Refining a minibinder against a DUF4399 domain-containing protein

The target is a eukaryotic DUF4399 domain-containing protein, or one domain of it: MTPANAHAKDGKNGVYFIEPRGDNPVVGQEFVAKFGVKGYELAPASAGLQEGTGHHHLIIDGPAFVEKGQEIPFDDTHLHFGKAQKEGTVKLSPGEHTLTLQFADAKHRSFGKKFAKRITVVVE

The starting design is a 64-residue minibinder: QNMTREEKKALLKEYYEEKSDLFAKMNRLFGDRDNPRIRRRFEEALAEARAVQVKIKEIDRELQ

Here is the predicted structure of the unmutated complex.
């Protein structure tokens, strides 16, 4: 059984991967990651700071979460989905990688561990 | 003439849209960064996003 609910057991608030699914999923070198969130509404960064809203970030081969209130870095290991995207195409070299989904506010300040999820993918 | 508070907010919105567009470009280029031509385009987009961020911080300071 693979519940669509990968964010948090017991229906808790959090973030989750709609795709890829499963334990240590096997993916091609190019794949689409799909994101979900419960407990916040998705909004673009251009909408500004609004209570209860944020957008997704994807961290490649990094920590399990960014500390609450810390800014998500601008670099080549942090993909920013500031247009409120619910998915992104990812290209990775073969081998094991981690993907951390992190939710953050319009100023890119992390909502912390509760709104983060790290998975391992096996890229072929 | 000084910009009104509402004009500054509108400009911020435009800058955040520009920064988000640059990140979308960087996301598309991410996987091919080992190619020197793609790496250069990625680095250019990153530099532009950082420049936009400076402008955003200036406006944020004025709105405090």

The site is mostly loops, with some strand and helix. Two binder helices meet around target Phe74, and the first also runs past target Ala45, Ser46, Leu79, His80 and Lys83. The binder's connecting loop forms salt bridges with target Asp76 and Lys91. Nothing here is measured; all structures and outcomes are computed. Each trial mutates the current lead, the best design so far, and is compared with it.

Trial 1 makes F23D, replacing a binder ring that rests against target Phe74 and His80. Predicted affinity is lower. Asp23 keeps only His80, and binder Lys13 and Glu17 lose target Ser46. A small, charged side chain is probably a poor partner for these aromatic rings.

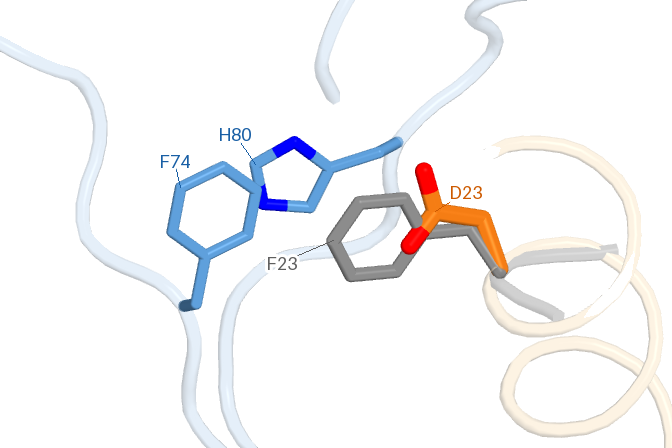
F23D beside target Phe74 and His80, with the old side chain gray, the new one orange and target residues blue. The close-ups each come from a single predicted structure, whose polar contacts are dashed; the text goes by what most predictions agree on, which may be fewer bonds.

Trial 2 makes F30H at the end of the first helix, where Phe30 touches target Ile60, Asp76 and Leu79. It scores above the starting design and becomes the current lead. Of those partners, His30 retains just Leu79, so the contacts do not explain the gain; a smaller, polar ring may sit more comfortably near the acidic Asp76.

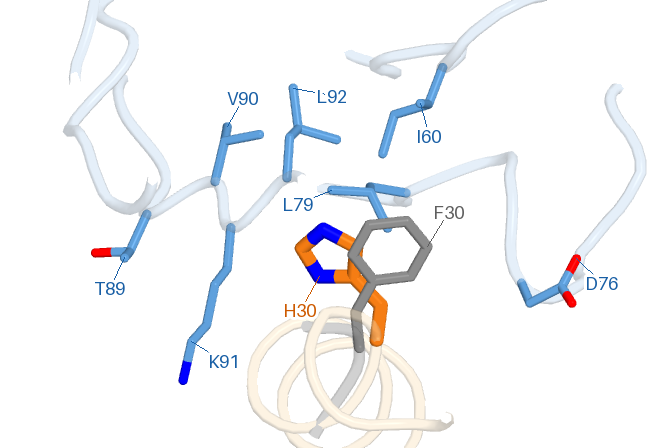
F30H among target residues including Ile60, Asp76, Leu79 and Lys91.

In trial 3, F23I puts a branched aliphatic side chain in place of the ring against target Phe74 and His80. Predicted affinity is far lower, and no reliable bound arrangement emerges. Hydrophobicity alone seems insufficient here.

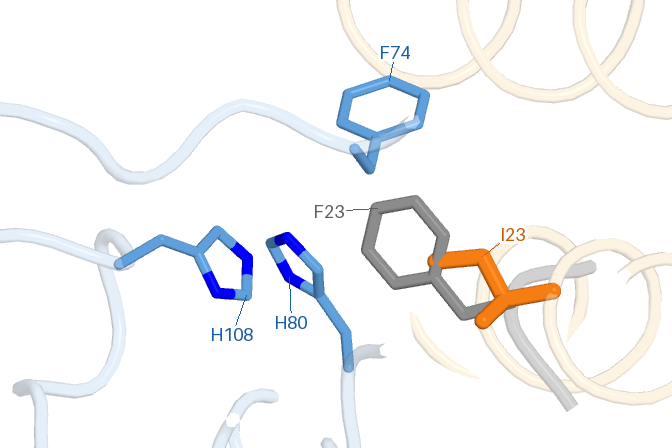
F23I with target Phe74, His80 and His108.

Trial 4, R50F, changes a second-helix arginine that lies against target Phe74. The variant scores far below the current lead. Phe50 still touches that residue, but a rigid ring may fit less well than a long, flexible, positively charged side chain.

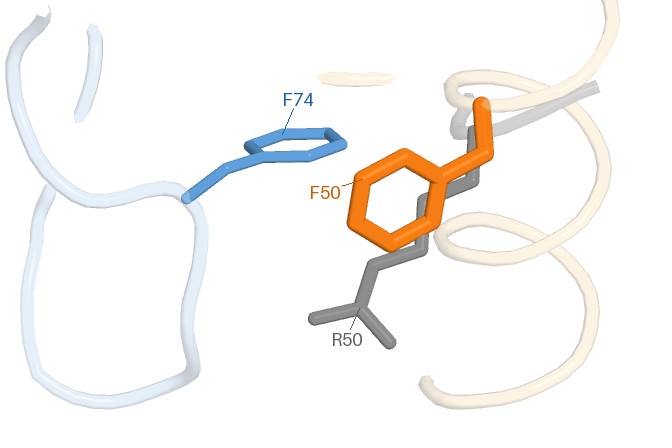
R50F next to target Phe74.

Trial 5 combines F23Y/R33I. Binder Phe23 contacts target Phe74 and His80, while Arg33 forms a salt bridge with target Asp76. Predicted affinity is about the same, and the current lead stays. Tyr23 keeps both ring contacts, suggesting that an aromatic side chain is what matters. Ile33 touches Asp76 without the salt bridge, and binder His30 gains a hydrogen bond to the target's Lys91 backbone, so gains and losses may cancel.

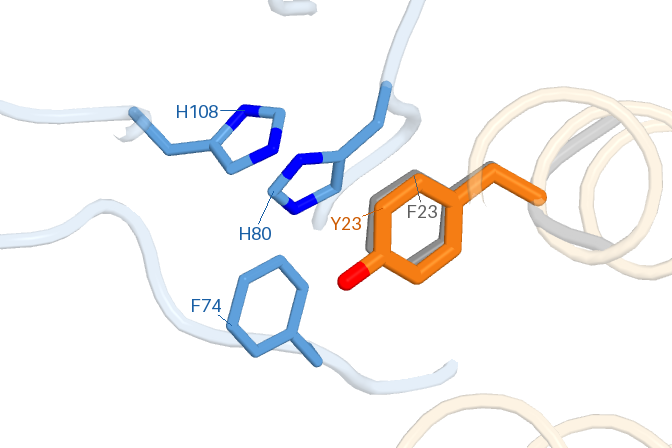
F23Y with target Phe74, His80 and His108.

Trial 6, E58R, reverses the charge of a second-helix residue with no stable target contact. It scores about level with the current lead and is not kept. Arg58 finds no steady partner either, which probably explains the indifference.

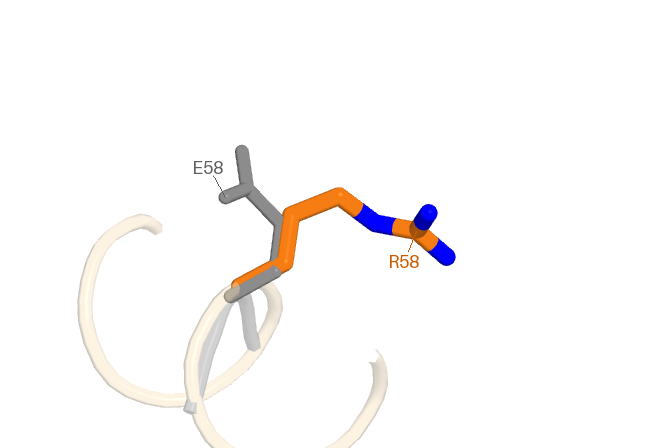
E58R, with no target residue near enough to draw.

Trial 7 makes E17Q/M26H, where Glu17 contacts target Ser46 and Met26 only grazes target Asp75. Predicted affinity is far lower. The binder cannot be placed with confidence, and neither mutation can be singled out as the cause.

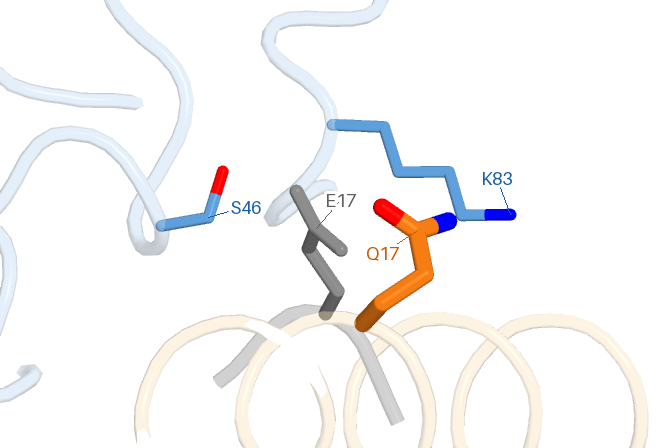
E17Q near target Ser46 and Lys83.

Trial 8 introduces N27F. Binder Asn27 lies against target Leu79 and hydrogen bonds to the backbone of target His80. This variant scores far below the current lead and yields no convincing complex. Phenylalanine cannot supply that hydrogen bond, and its bulk may crowd the target strand.

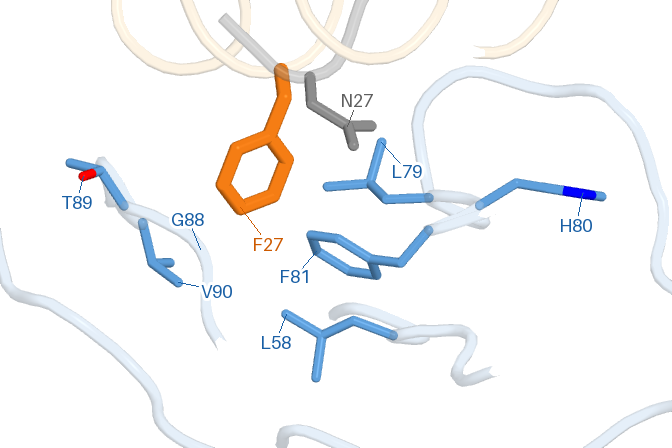
N27F among target residues including Leu79, His80 and Phe81.

In trial 9, E17D/A49F shortens the glutamate touching target Ser46 and enlarges an alanine that just reaches target Phe74. The result is a far lower predicted affinity, with no dependable binding mode. Crowding around Phe74 is plausible, though the shorter Asp17 could contribute.

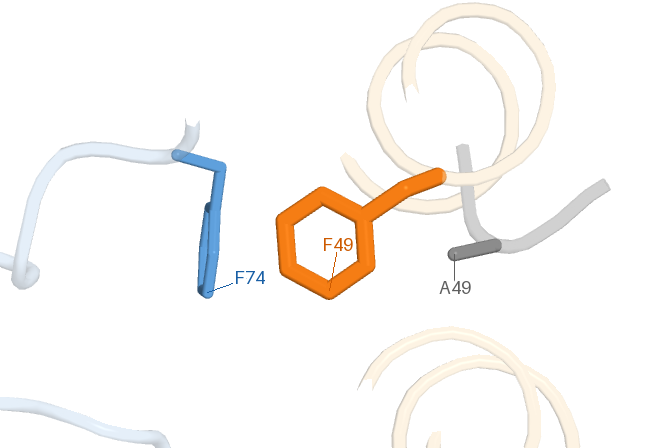
A49F beside target Phe74.

Trial 10, A49Q/Q53W, alters two neighbors of target Phe74: Ala49 brushes it and Gln53 rests on it. The pair scores far below the current lead, and the binder's placement is uncertain. Two larger side chains may be more than the space around this ring can hold.

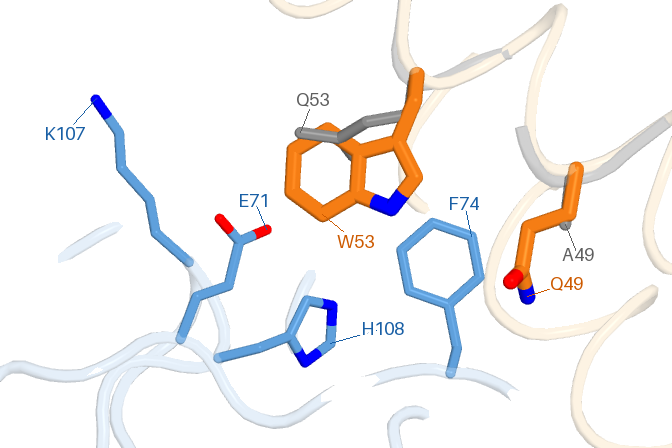
A49Q/Q53W laid onto the earlier design's pose, with target Glu71, Phe74, Lys107 and His108.

Trial 11 makes D21Y at an aspartate that forms a salt bridge with target Lys83. Predicted affinity is far lower. Tyr21 hardly reaches the lysine, so the missing charge pair is the likely cause.

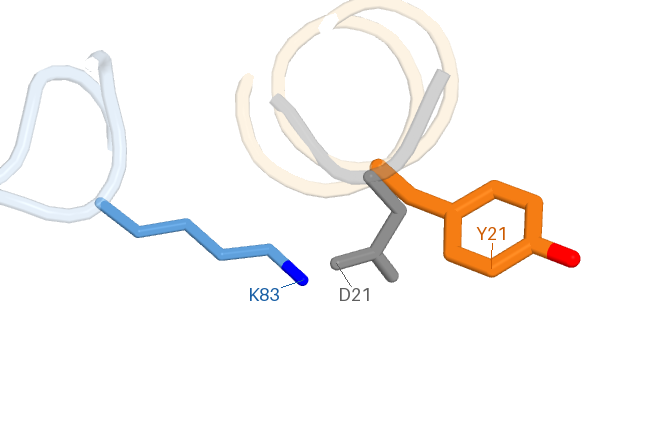
D21Y next to target Lys83.

Trial 12 makes E17L/A49M, changing the glutamate against target Ser46 and the alanine at the edge of target Phe74. It scores below the current lead. Leu17 keeps the serine contact and Met49 now lies against Phe74, so the contacts do not account for the drop. More contact does not guarantee a better prediction.

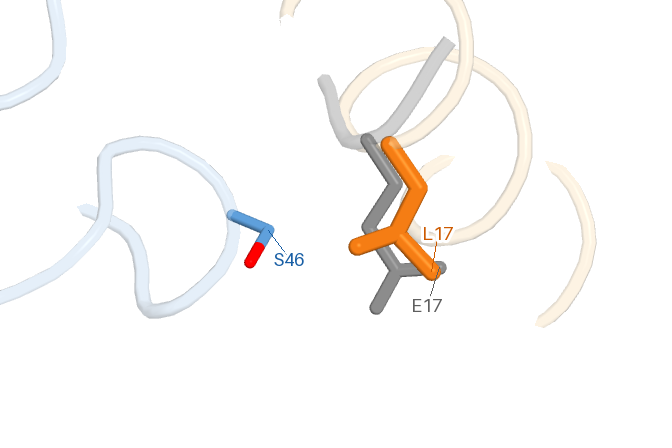
E17L beside target Ser46.

Trial 13, F23K, puts lysine where the binder's ring meets target Phe74 and His80. Predicted affinity is far lower, with no trustworthy model of the complex. Losing the flat aromatic face while partly burying a charge is probably costly.

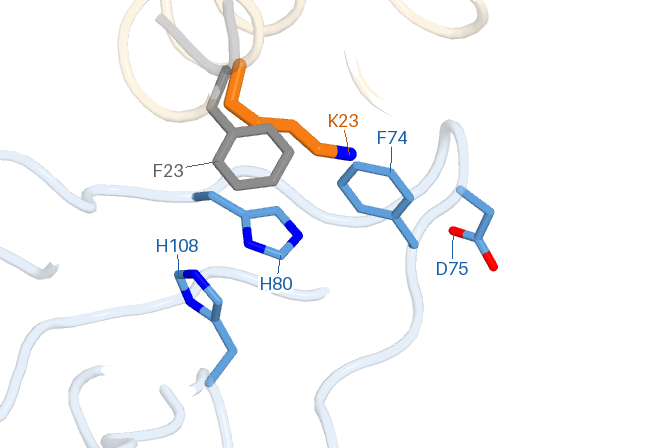
F23K with target Phe74, Asp75, His80 and His108.

Trial 14 combines Y16H/A24V on the first helix. Tyr16 contacts target Ala45 and Ser46, and Ala24 skims target Gln85. The variant scores above the current lead, so both mutations are carried forward alongside F30H. His16 keeps both partners with a smaller ring, while Val24 settles against target Lys83, perhaps along its hydrocarbon stem. That added packing may help, but the two mutations' effects cannot be separated.

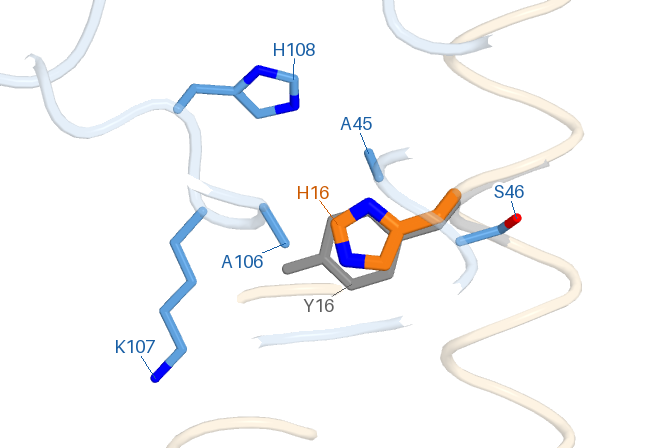
Y16H with target Ala45, Ser46, Ala106, Lys107 and His108.

Trial 15, N27S, shortens the residue that touches target Leu79 and bonds to the His80 backbone. Predicted affinity is far lower. Ser27 instead hydrogen bonds to the backbone at target Thr89 and Lys91, while binder Val24 loses target Lys83 and binder His30 loses target Asp76 and Leu79. The binder appears to shift, suggesting that asparagine's reach and hydrogen bonding hold it in register.

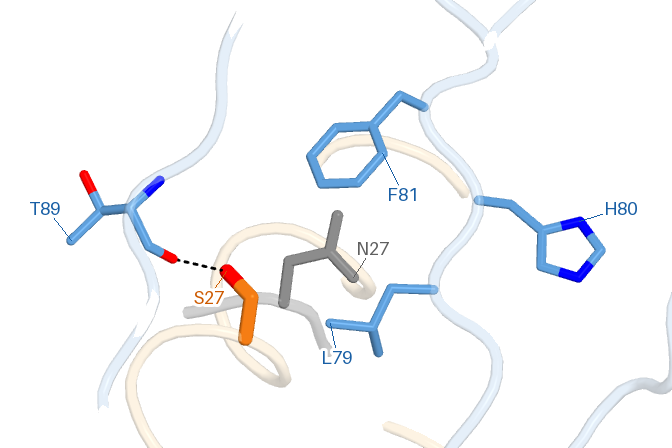
N27S with target Leu79, His80, Phe81 and Thr89.

Trial 16 makes K19Q. Binder Lys19 lies against target Phe74 and His108 and hydrogen bonds to the latter. Predicted affinity is higher, and this variant becomes the current lead. Gln19 preserves the Phe74 contact and the hydrogen bond, and binder Gln53 gains a hydrogen bond to target Glu71. A neutral amide may suit the neighborhood of target Lys107 and His108 better than a positive charge does.

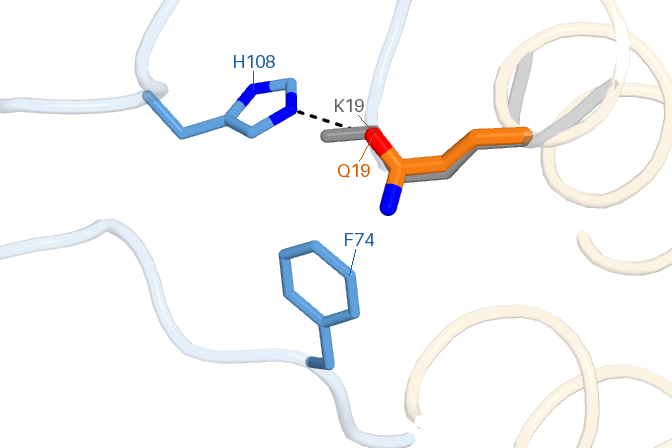
K19Q beside target Phe74 and His108.

Trial 17 makes F23P/F42R, replacing one ring against target Phe74 and His80 and another against target Asp76. It scores far below the current lead, with no reliable docked structure. Proline removes the aromatic face and probably distorts the first helix, although Arg42 may share the blame.

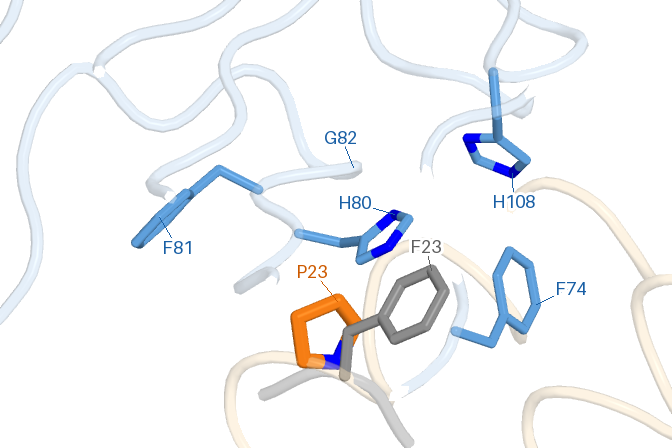
F23P laid onto the earlier design's pose, with target Phe74, His80, Phe81, Gly82 and His108.

Trial 18, R50K, changes an arginine that rests on target Phe74 and, in the current lead, hydrogen bonds to its backbone. Predicted affinity is essentially unchanged, and Arg50 stays. Lys50 keeps the packing without the hydrogen bond, suggesting that a long, flexible, positive side chain matters more than that bond.

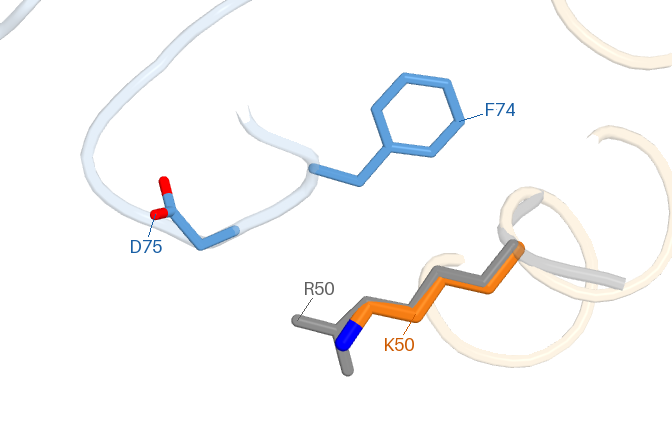
R50K near target Phe74 and Asp75.

The best design overall carries Y16H/K19Q/A24V/F30H, scores far above the start and has a confidently predicted interface: QNMTREEKKALLKEYHEEQSDLFVKMNRLHGDRDNPRIRRRFEEALAEARAVQVKIKEIDRELQ

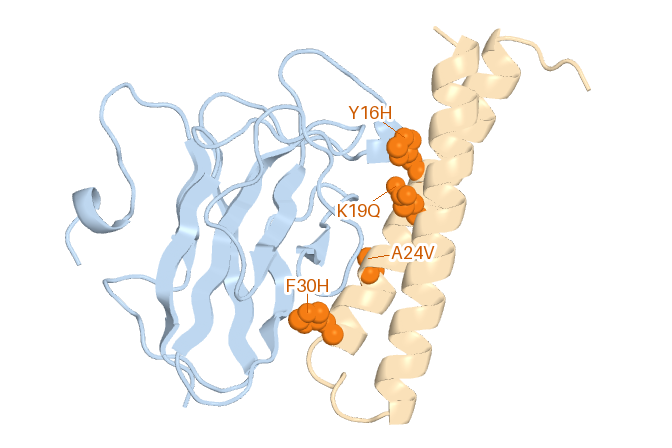
The final complex, with the target pale blue, the binder pale orange and side chains that differ from the start as orange spheres.

The predictions favor a binder that surrounds target Phe74 without crowding it and stays aligned with the strand at target Leu79 and His80. On the binder, that means an aromatic ring at position 23, asparagine at 27 for the target's His80 backbone, aspartate at 21 for target Lys83, and arginine or lysine at 50. Around this core they favor histidine at 30, neutral glutamine at 19 and, as a pair, histidine at 16 with valine at 24.

They disfavor nonaromatic replacements at 23, a bulky ring or a shorter side chain at 27, and aromatic rings in place of the charges at 21 and 50. Keeping Ala49 small and retaining Glu17 also looks prudent, although both are changed only in combination with other mutations.